# Mutating a helical minibinder against the tRNA-splicing endonuclease EndA

A phenylalanine sits on one of the target's helices, its hydrophobic ring followed in sequence by two acidic side chains. It belongs to EndA of Methanosarcina mazei, an enzyme that cuts introns out of precursor tRNA. The binder is an 81-residue protein with three helices. Every structure and binding effect described here is a computational prediction, not a measurement.

Target sequence: MNLLKTQLKGDRVLAGKEAVAELYKTGYFGRPKDDGLELSLVEAAYLQSRGKLDIELEGKLLGFRAFFEQASLRQQNFELKYIVYKDLKERGYYVQPSAADFRVYPRGSHPGKSAAKIFVHVLSERQPLSVKLLQESVASAENVHKQFILAVVDEESDLTFYEIKSASPKGEMPEPFPAVKADATFLEDRVIAWDAEASGALYSRGFYGKMLDPERLQLSLVESLYLFSRGVIVVRDRKGKIFSFDEFVEKASEIEGSFLRKYSAYKALRDSGHVVKTGFKFGTHFRVYRKVESIEKIPHSEYLVNVIPEDYEFRLPVMSGAVRLANSVRKRMLFAVEKGEEVEYLDIGRVKM

Starting binder: SPEVQEEIQKLLKEIQDLAKRAQEMGDPRAARLVQFLARVIKELLEKLLYTGDELLLELAKRYIKRLEQRVKQLEQQAEEG

Predicted structure:
Amino acid sequence: MNLLKTQLKGDRVLAGKEAVAELYKTGYFGRPKDDGLELSLVEAAYLQSRGKLDIELEGKLLGFRAFFEQASLRQQNFELKYIVYKDLKERGYYVQPSAADFRVYPRGSHPGKSAAKIFVHVLSERQPLSVKLLQESVASAENVHKQFILAVVDEESDLTFYEIKSASPKGEMPEPFPAVKADATFLEDRVIAWDAEASGALYSRGFYGKMLDPERLQLSLVESLYLFSRGVIVVRDRKGKIFSFDEFVEKASEIEGSFLRKYSAYKALRDSGHVVKTGFKFGTHFRVYRKVESIEKIPHSEYLVNVIPEDYEFRLPVMSGAVRLANSVRKRMLFAVEKGEEVEYLDIGRVKM
Amino acid sequence: SPEVQEEIQKLLKEIQDLAKRAQEMGDPRAARLVQFLARVIKELLEKLLYTGDELLLELAKRYIKRLEQRVKQLEQQAEEG
Repeated sequence: MNLLKTQLKGDRVLAGKEAVAELYKTGYFGRPKDDGLELSLVEAAYLQSRGKLDIELEGKLLGFRAFFEQASLRQQNFELKYIVYKDLKERGYYVQPSAADFRVYPRGSHPGKSAAKIFVHVLSERQPLSVKLLQESVASAENVHKQFILAVVDEESDLTFYEIKSASPKGEMPEPFPAVKADATFLEDRVIAWDAEASGALYSRGFYGKMLDPERLQLSLVESLYLFSRGVIVVRDRKGKIFSFDEFVEKASEIEGSFLRKYSAYKALRDSGHVVKTGFKFGTHFRVYRKVESIEKIPHSEYLVNVIPEDYEFRLPVMSGAVRLANSVRKRMLFAVEKGEEVEYLDIGRVKM
Repeated sequence: SPEVQEEIQKLLKEIQDLAKRAQEMGDPRAARLVQFLARVIKELLEKLLYTGDELLLELAKRYIKRLEQRVKQLEQQAEEG
């Protein structure tokens, strides 16, 4: 019995009508067309490697090496896509190649049973990942109720899978403090609130800053601007002159890189009912608590947060490191994307396929 | 009070005008700073609309005046360059 004869044409492999019964109806490979079956290059390479078909180009039979080299010239990132396709097939998934990489069916399902529920995008660890394009891809998947997964191929062709979701974190902390105009001074790289009653309340009820001593509160710059902008504190320089907003921001920006971007996320998180503290010991901008009831019994924070501009490009090893660290301390990793007036969040986590 | 609400609406209009002038400067960093500060003041004024807290109203007036001075300064710097 001869193997199925197929023709390499452009970026597709074309098979006759007999392939519909042998490949599509048994394994859901390819797309049925008027006179046969159209295979993607990764499907054709996979099926050829398993001895299911022969591939010809202009009347010449191509071996696996020759076909693989042809496919590499005809499709960008063919090698990476083949590695991921083969891995998912070997794990038992039904996989439908598309222009936007792969549509994947959950375990125990296939095209004849349900819709694909998973979108997989393929990248090398060396390729940059645009946050803007990532947000668009995640939004598109979520609009049709699909899970978005990024498959990252490292230099040894090992795979790591990340689930990426939009997030809207919401805390349970009550409304912020009234505008009491507690006196504070900007000293070097932080702010000291001097009033004992206000400092105690801000610390024990609002979970701002850290008590310098029993009567005085030390505030970070983002905490200070938040409280200052709400009239809770008044911030003076060393000579007693009250800072304006622009003077405070200019001085803070000289001290702290990307201060306004970091503050936008701080404000958004506090406004949505969270307690927000520095994430420095985790290598992140913030660690975030959904609720804190008592200073004596502080729960584990739920999120680590890094703030990025909307034109940010992830370096995948750096992203991987942040996600892994968050997971090792049982936290979710959020990337807060500053987008005009608003902050949008991406929840990035490692998953097993 | 009706008088406080009317004053808050007037101040919101001033903030909108300052934000527009910031967009027209041609220095993206300066414009971003002014728009950020205008947004902070606008949110303060909008909160005051529902509470009527006169202490915050006086604070907002001071910040608007200083922001206007800053916008004028930045506009003068752009014209001298």

The phenylalanine is F245. Residues numbered up to 81 below belong to the binder, and all higher numbers belong to the target. Each design is made from, and compared with, the best sequence so far, called the template. The first template is the starting binder, which cannot be placed reliably on the target.

## Design 1: L56S

L56S, in helix 3, is predicted to be neutral. Exchanging a hydrophobic side chain for a small polar one leaves the binder's placement just as uncertain, so there are no dependable contacts to compare. The template stays.

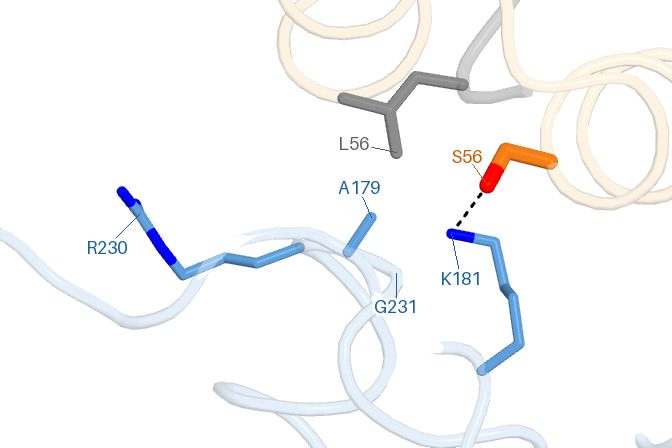
L56S near target A179, K181, R230 and G231, with the old side chain in gray, the new one in orange and target residues in blue. In every panel, a dashed line is a polar contact in that particular model; some don't hold up in repeat predictions, and the text doesn't count them.

## Design 2: R62Q, Y63F and L67Y

With R62Q, Y63F and L67Y in helix 3, the prediction remains equally poor. The mutations remove a charge, strip a hydroxyl from one ring and add another ring, yet no credible complex emerges. None is kept.

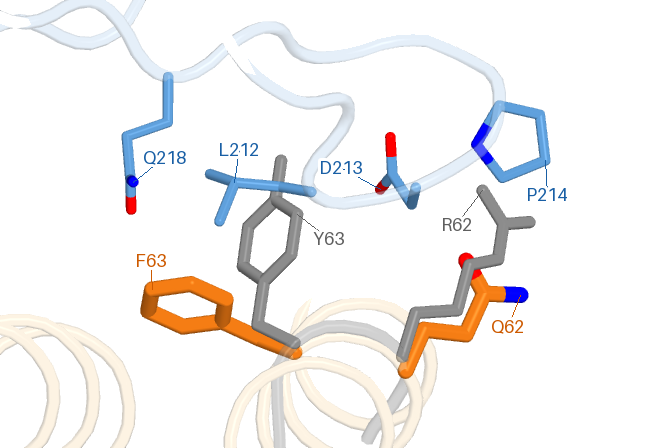
Y63F and R62Q near target L212, D213, P214 and Q218, with the old binder superimposed on the new pose.

## Design 3: Q77R

Q77R is also predicted to be neutral. A positive charge near the end of helix 3 does not settle where the binder sits, and the starting sequence remains the template.

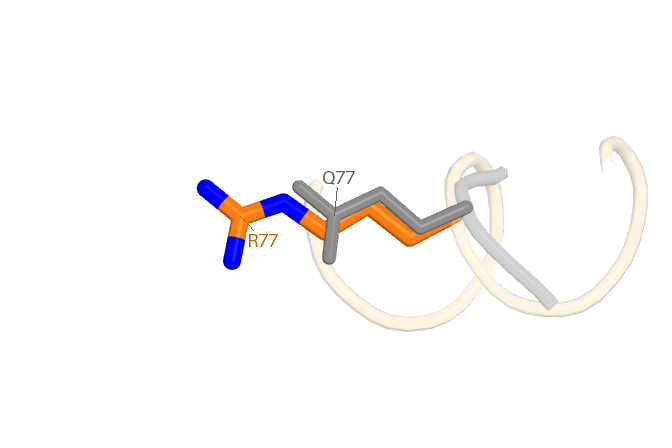
Q77R, with no target residue near enough to draw.

## Design 4: V4I, K47R and Y63F

V4I, K47R and Y63F change helices 1, 2 and 3 respectively, and the modelled interface improves greatly. The binder now has a defined position. F63 lies against target F228, F243, S244 and F245, a largely aromatic surface that plausibly suits a ring without a hydroxyl. R47 rests against target R230 despite their shared positive charge, while I4 makes no consistent contact.

Y63F did not rescue design 2, and no mutation is tested alone, so the credit belongs to the set. This becomes the template.

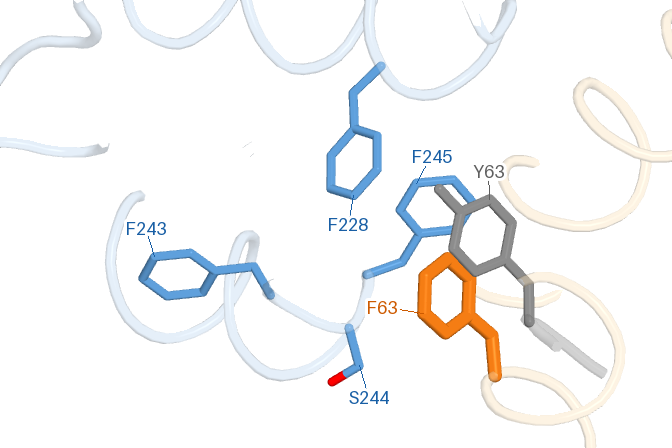
Y63F beside target F228, F243, S244 and F245.

## Design 5: V40F

V40F, in helix 2, is predicted to be deleterious. Valine touches target F245, and phenylalanine reaches L225, S229 and Y263 as well, while binder E43 gains a hydrogen bond to S229. However, F36 loses contact with target L225 and Y263, and L37 with V249. The larger ring seems to take space that its neighbours were already using. The template keeps V40.

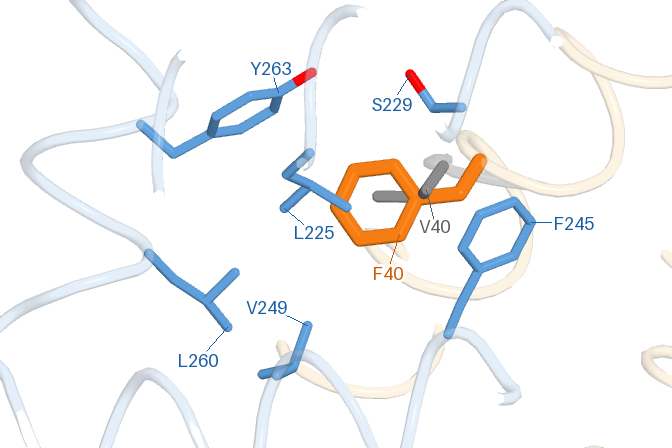
V40F among target L225, S229, F245, V249, L260 and Y263.

## Design 6: R29M and V40I

When helix 2 receives R29M and V40I, the modelled interface deteriorates slightly. Position 29 has no lasting contact in either form. I40 retains target F245 and adds L225 and S229. Nearby, E43 leaves S229 and approaches the similarly charged D271, while R47 trades its R230 contact for a salt bridge to E175 and a hydrogen bond to the F177 backbone. The small loss cannot be assigned to either mutation, and both are set aside.

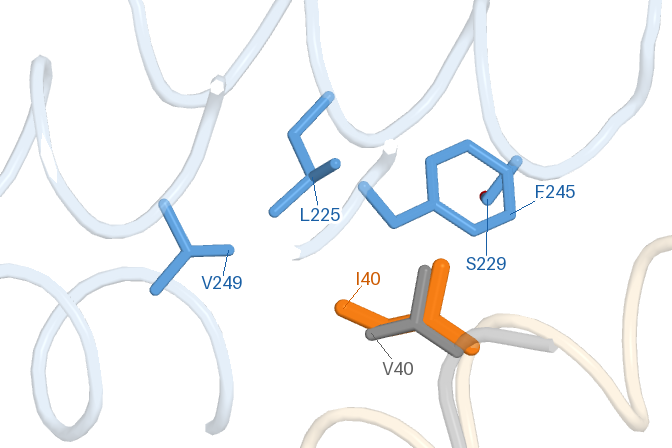
V40I beside target L225, S229, F245 and V249.

## Design 7: Q35R, V40I, L44F, T51Y and Q73R

Combining Q35R, V40I, L44F and T51Y in helix 2 with Q73R in helix 3 is predicted to be beneficial. I40 meets target L225 as well as F245. F44 covers S229 and F245, as leucine did, and presents an aromatic face, although a backbone hydrogen bond to S229 disappears.

Previously idle positions also engage: R35 forms a salt bridge with target E341, and Y51 leans on P178 and A179. Position 73 stays uninvolved. Binder D53 and L56 settle against K181, L56 giving up G231, and E43 again shifts from S229 toward D271. Fuller packing around F245 may contribute to the gain, but no single cause is isolated. All five mutations enter the template.

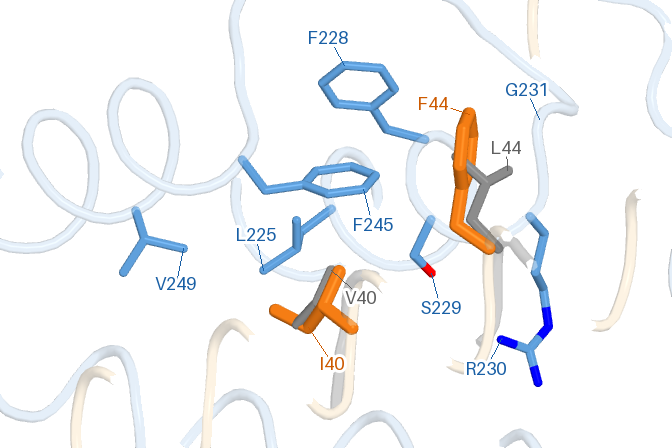
L44F and V40I with target L225, F228, S229, R230, G231, F245 and V249.

## Design 8: Y51T and R62Q

The reversion Y51T, paired with R62Q, is predicted to be neutral. Threonine gives up the tyrosine's contact with target P178 and A179, and glutamine loses the arginine's hydrogen bond to the I242 backbone. R66 moves its packing from D246 to S244. The lost contacts appear dispensable, but the template is unchanged.

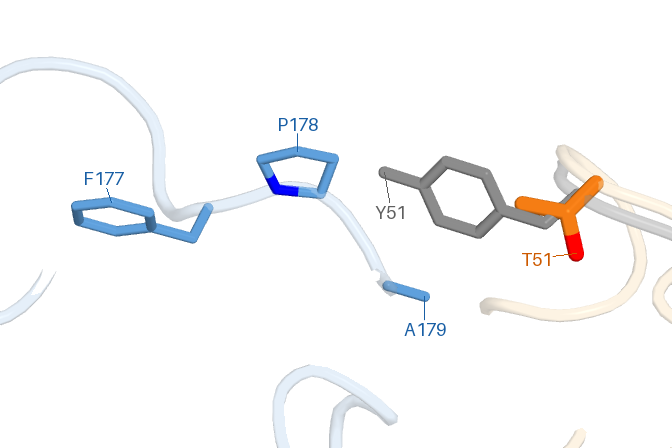
Y51T near target F177, P178 and A179.

## Design 9: E43S

E43S, in helix 2, leaves the modelled interface about as good as before. Glutamate forms salt bridges with target R230 and K267 but lies near the acidic D271, whereas serine only grazes S229 and K267. Losing attraction and repulsion together may roughly cancel out. E43 is retained.

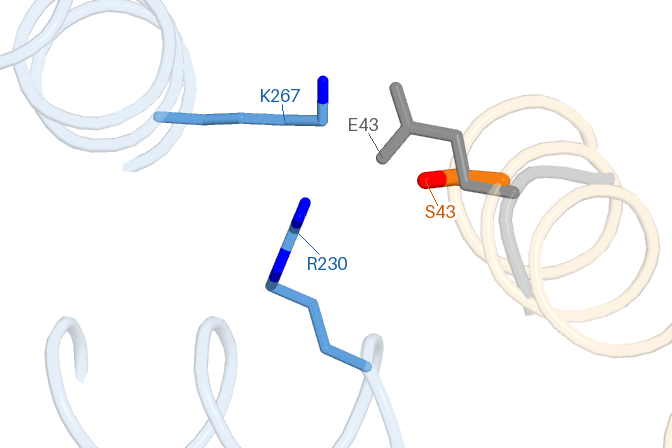
E43S beside target R230 and K267.

## Design 10: L55F

On its own, L55F in helix 3 is predicted to be neutral. Leucine just brushes target K181, while phenylalanine lies against both K181 and I242. Losses elsewhere may offset this: R32 parts from target L260, F36 from L225, and E43 from R230. The mutation is not adopted.

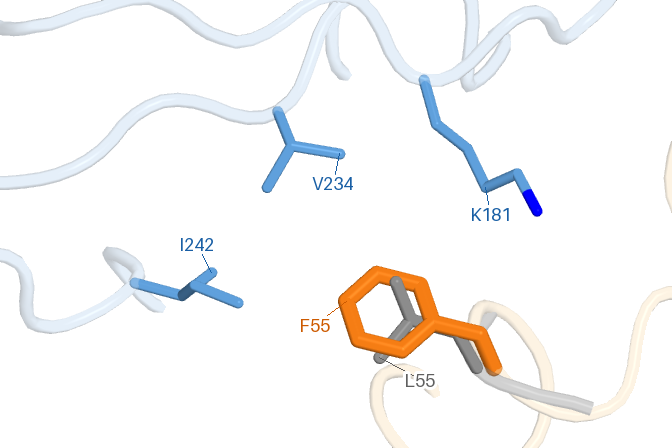
L55F with target K181, V234 and I242.

## Design 11: L49M and L55F

Pairing L49M with L55F produces no clear change in the prediction. F55 again reaches target K181 and I242, and R47 gains a salt bridge to E175. Position 49, in helix 2, engages the target with neither side chain. The template stands.

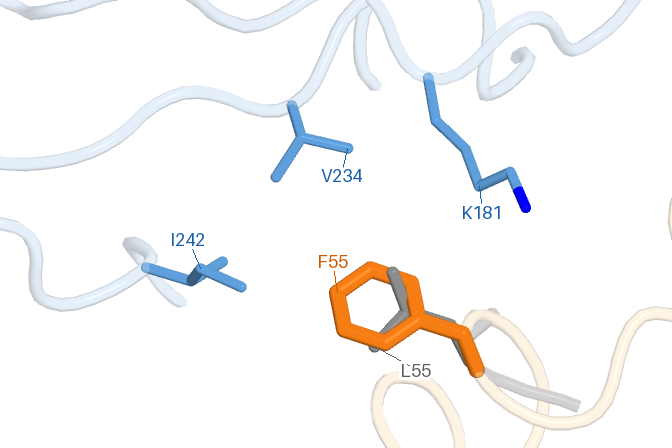
L55F, in the design carrying L49M, near target K181, V234 and I242.

## Design 12: M25L and L55F

With M25L and L55F together, the modelled interface improves slightly. F55 makes the same contacts as in the two neutral designs, which points to M25L as the difference. Yet this loop position has no stable target contact before or after, so the contacts do not explain the small gain. Both mutations are carried forward.

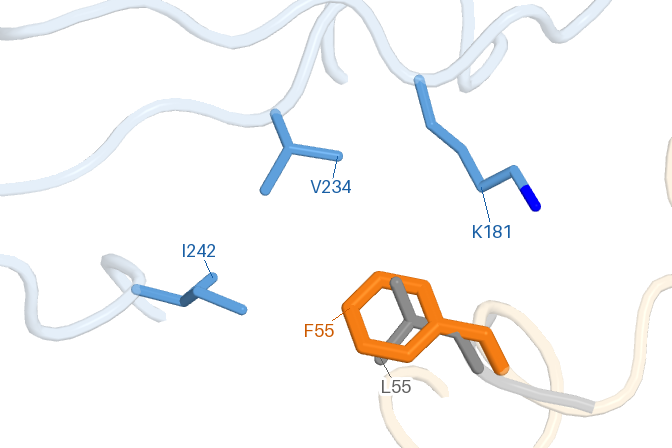
L55F, in the design carrying M25L, near target K181, V234 and I242.

## Design 13: R32V

R32V, in helix 2, is predicted to be strongly deleterious. Arginine lies along target L260 and forms a salt bridge with E338, despite the nearby positive R261. With valine, the whole binder loses its reliable placement. A short, uncharged side chain probably cannot replace those interactions, and valine's lower preference for helices may add to the cost. R32 stays.

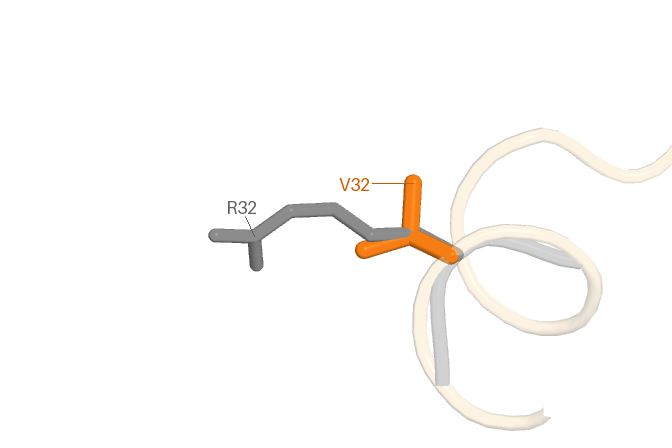
R32V, with the old binder superimposed on the new pose and no target residue near enough to draw.

## Design 14: R62W

The prediction for R62W, in helix 3, is neutral. In this template arginine only skims target I242, whereas tryptophan spreads over I242, F243 and S244. R35 regains an E341 salt bridge that the template lacks, and Y51 loses A179. The broader contact brings no clear predicted advantage, and the mutation is dropped.

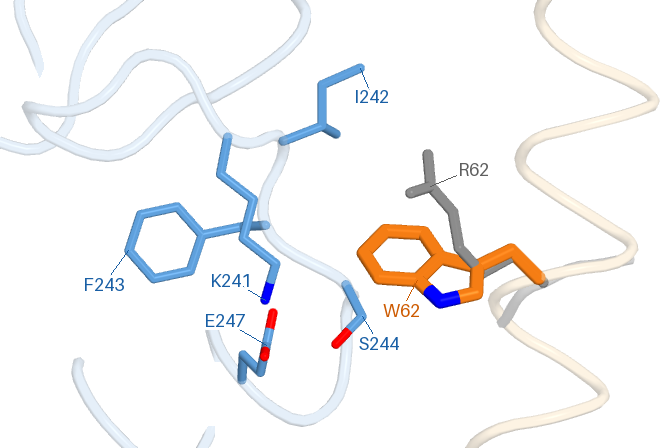
R62W beside target K241, I242, F243, S244 and E247.

## The resulting binder

Design 12 is the best overall, with a confidently modelled interface and a far better prediction than the start. It carries V4I, M25L, Q35R, V40I, L44F, K47R, T51Y, L55F, Y63F and Q73R.

Final binder: SPEIQEEIQKLLKEIQDLAKRAQELGDPRAARLVRFLARIIKEFLERLLYYGDEFLLELAKRFIKRLEQRVKRLEQQAEEG

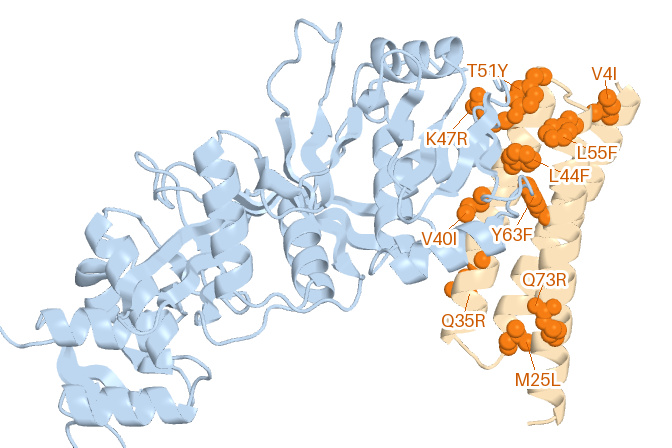
The final complex, with the target in pale blue, the binder in pale orange and side chains that differ from the start as orange spheres.

## What this target wants from a binder

The predictions favor a hydrophobic face built around target F245. Binder L37, I40, I41, F44 and F63 surround that residue, and F36 covers the adjoining L225, V249, L260 and Y263. Position 40 suits a modest branched side chain, valine or isoleucine.

Long, positive side chains suit the acidic rim. Binder R32 pairs with target E338, R66 with D246 and E247, and R70 with D246, although only R32 is tested by mutation. Positions 43, 51, 55 and 62 appear more tolerant.

The changes to avoid are a short, uncharged residue such as valine at 32 and a bulky ring at 40. Larger side chains at the edge can add contacts without improving predicted binding.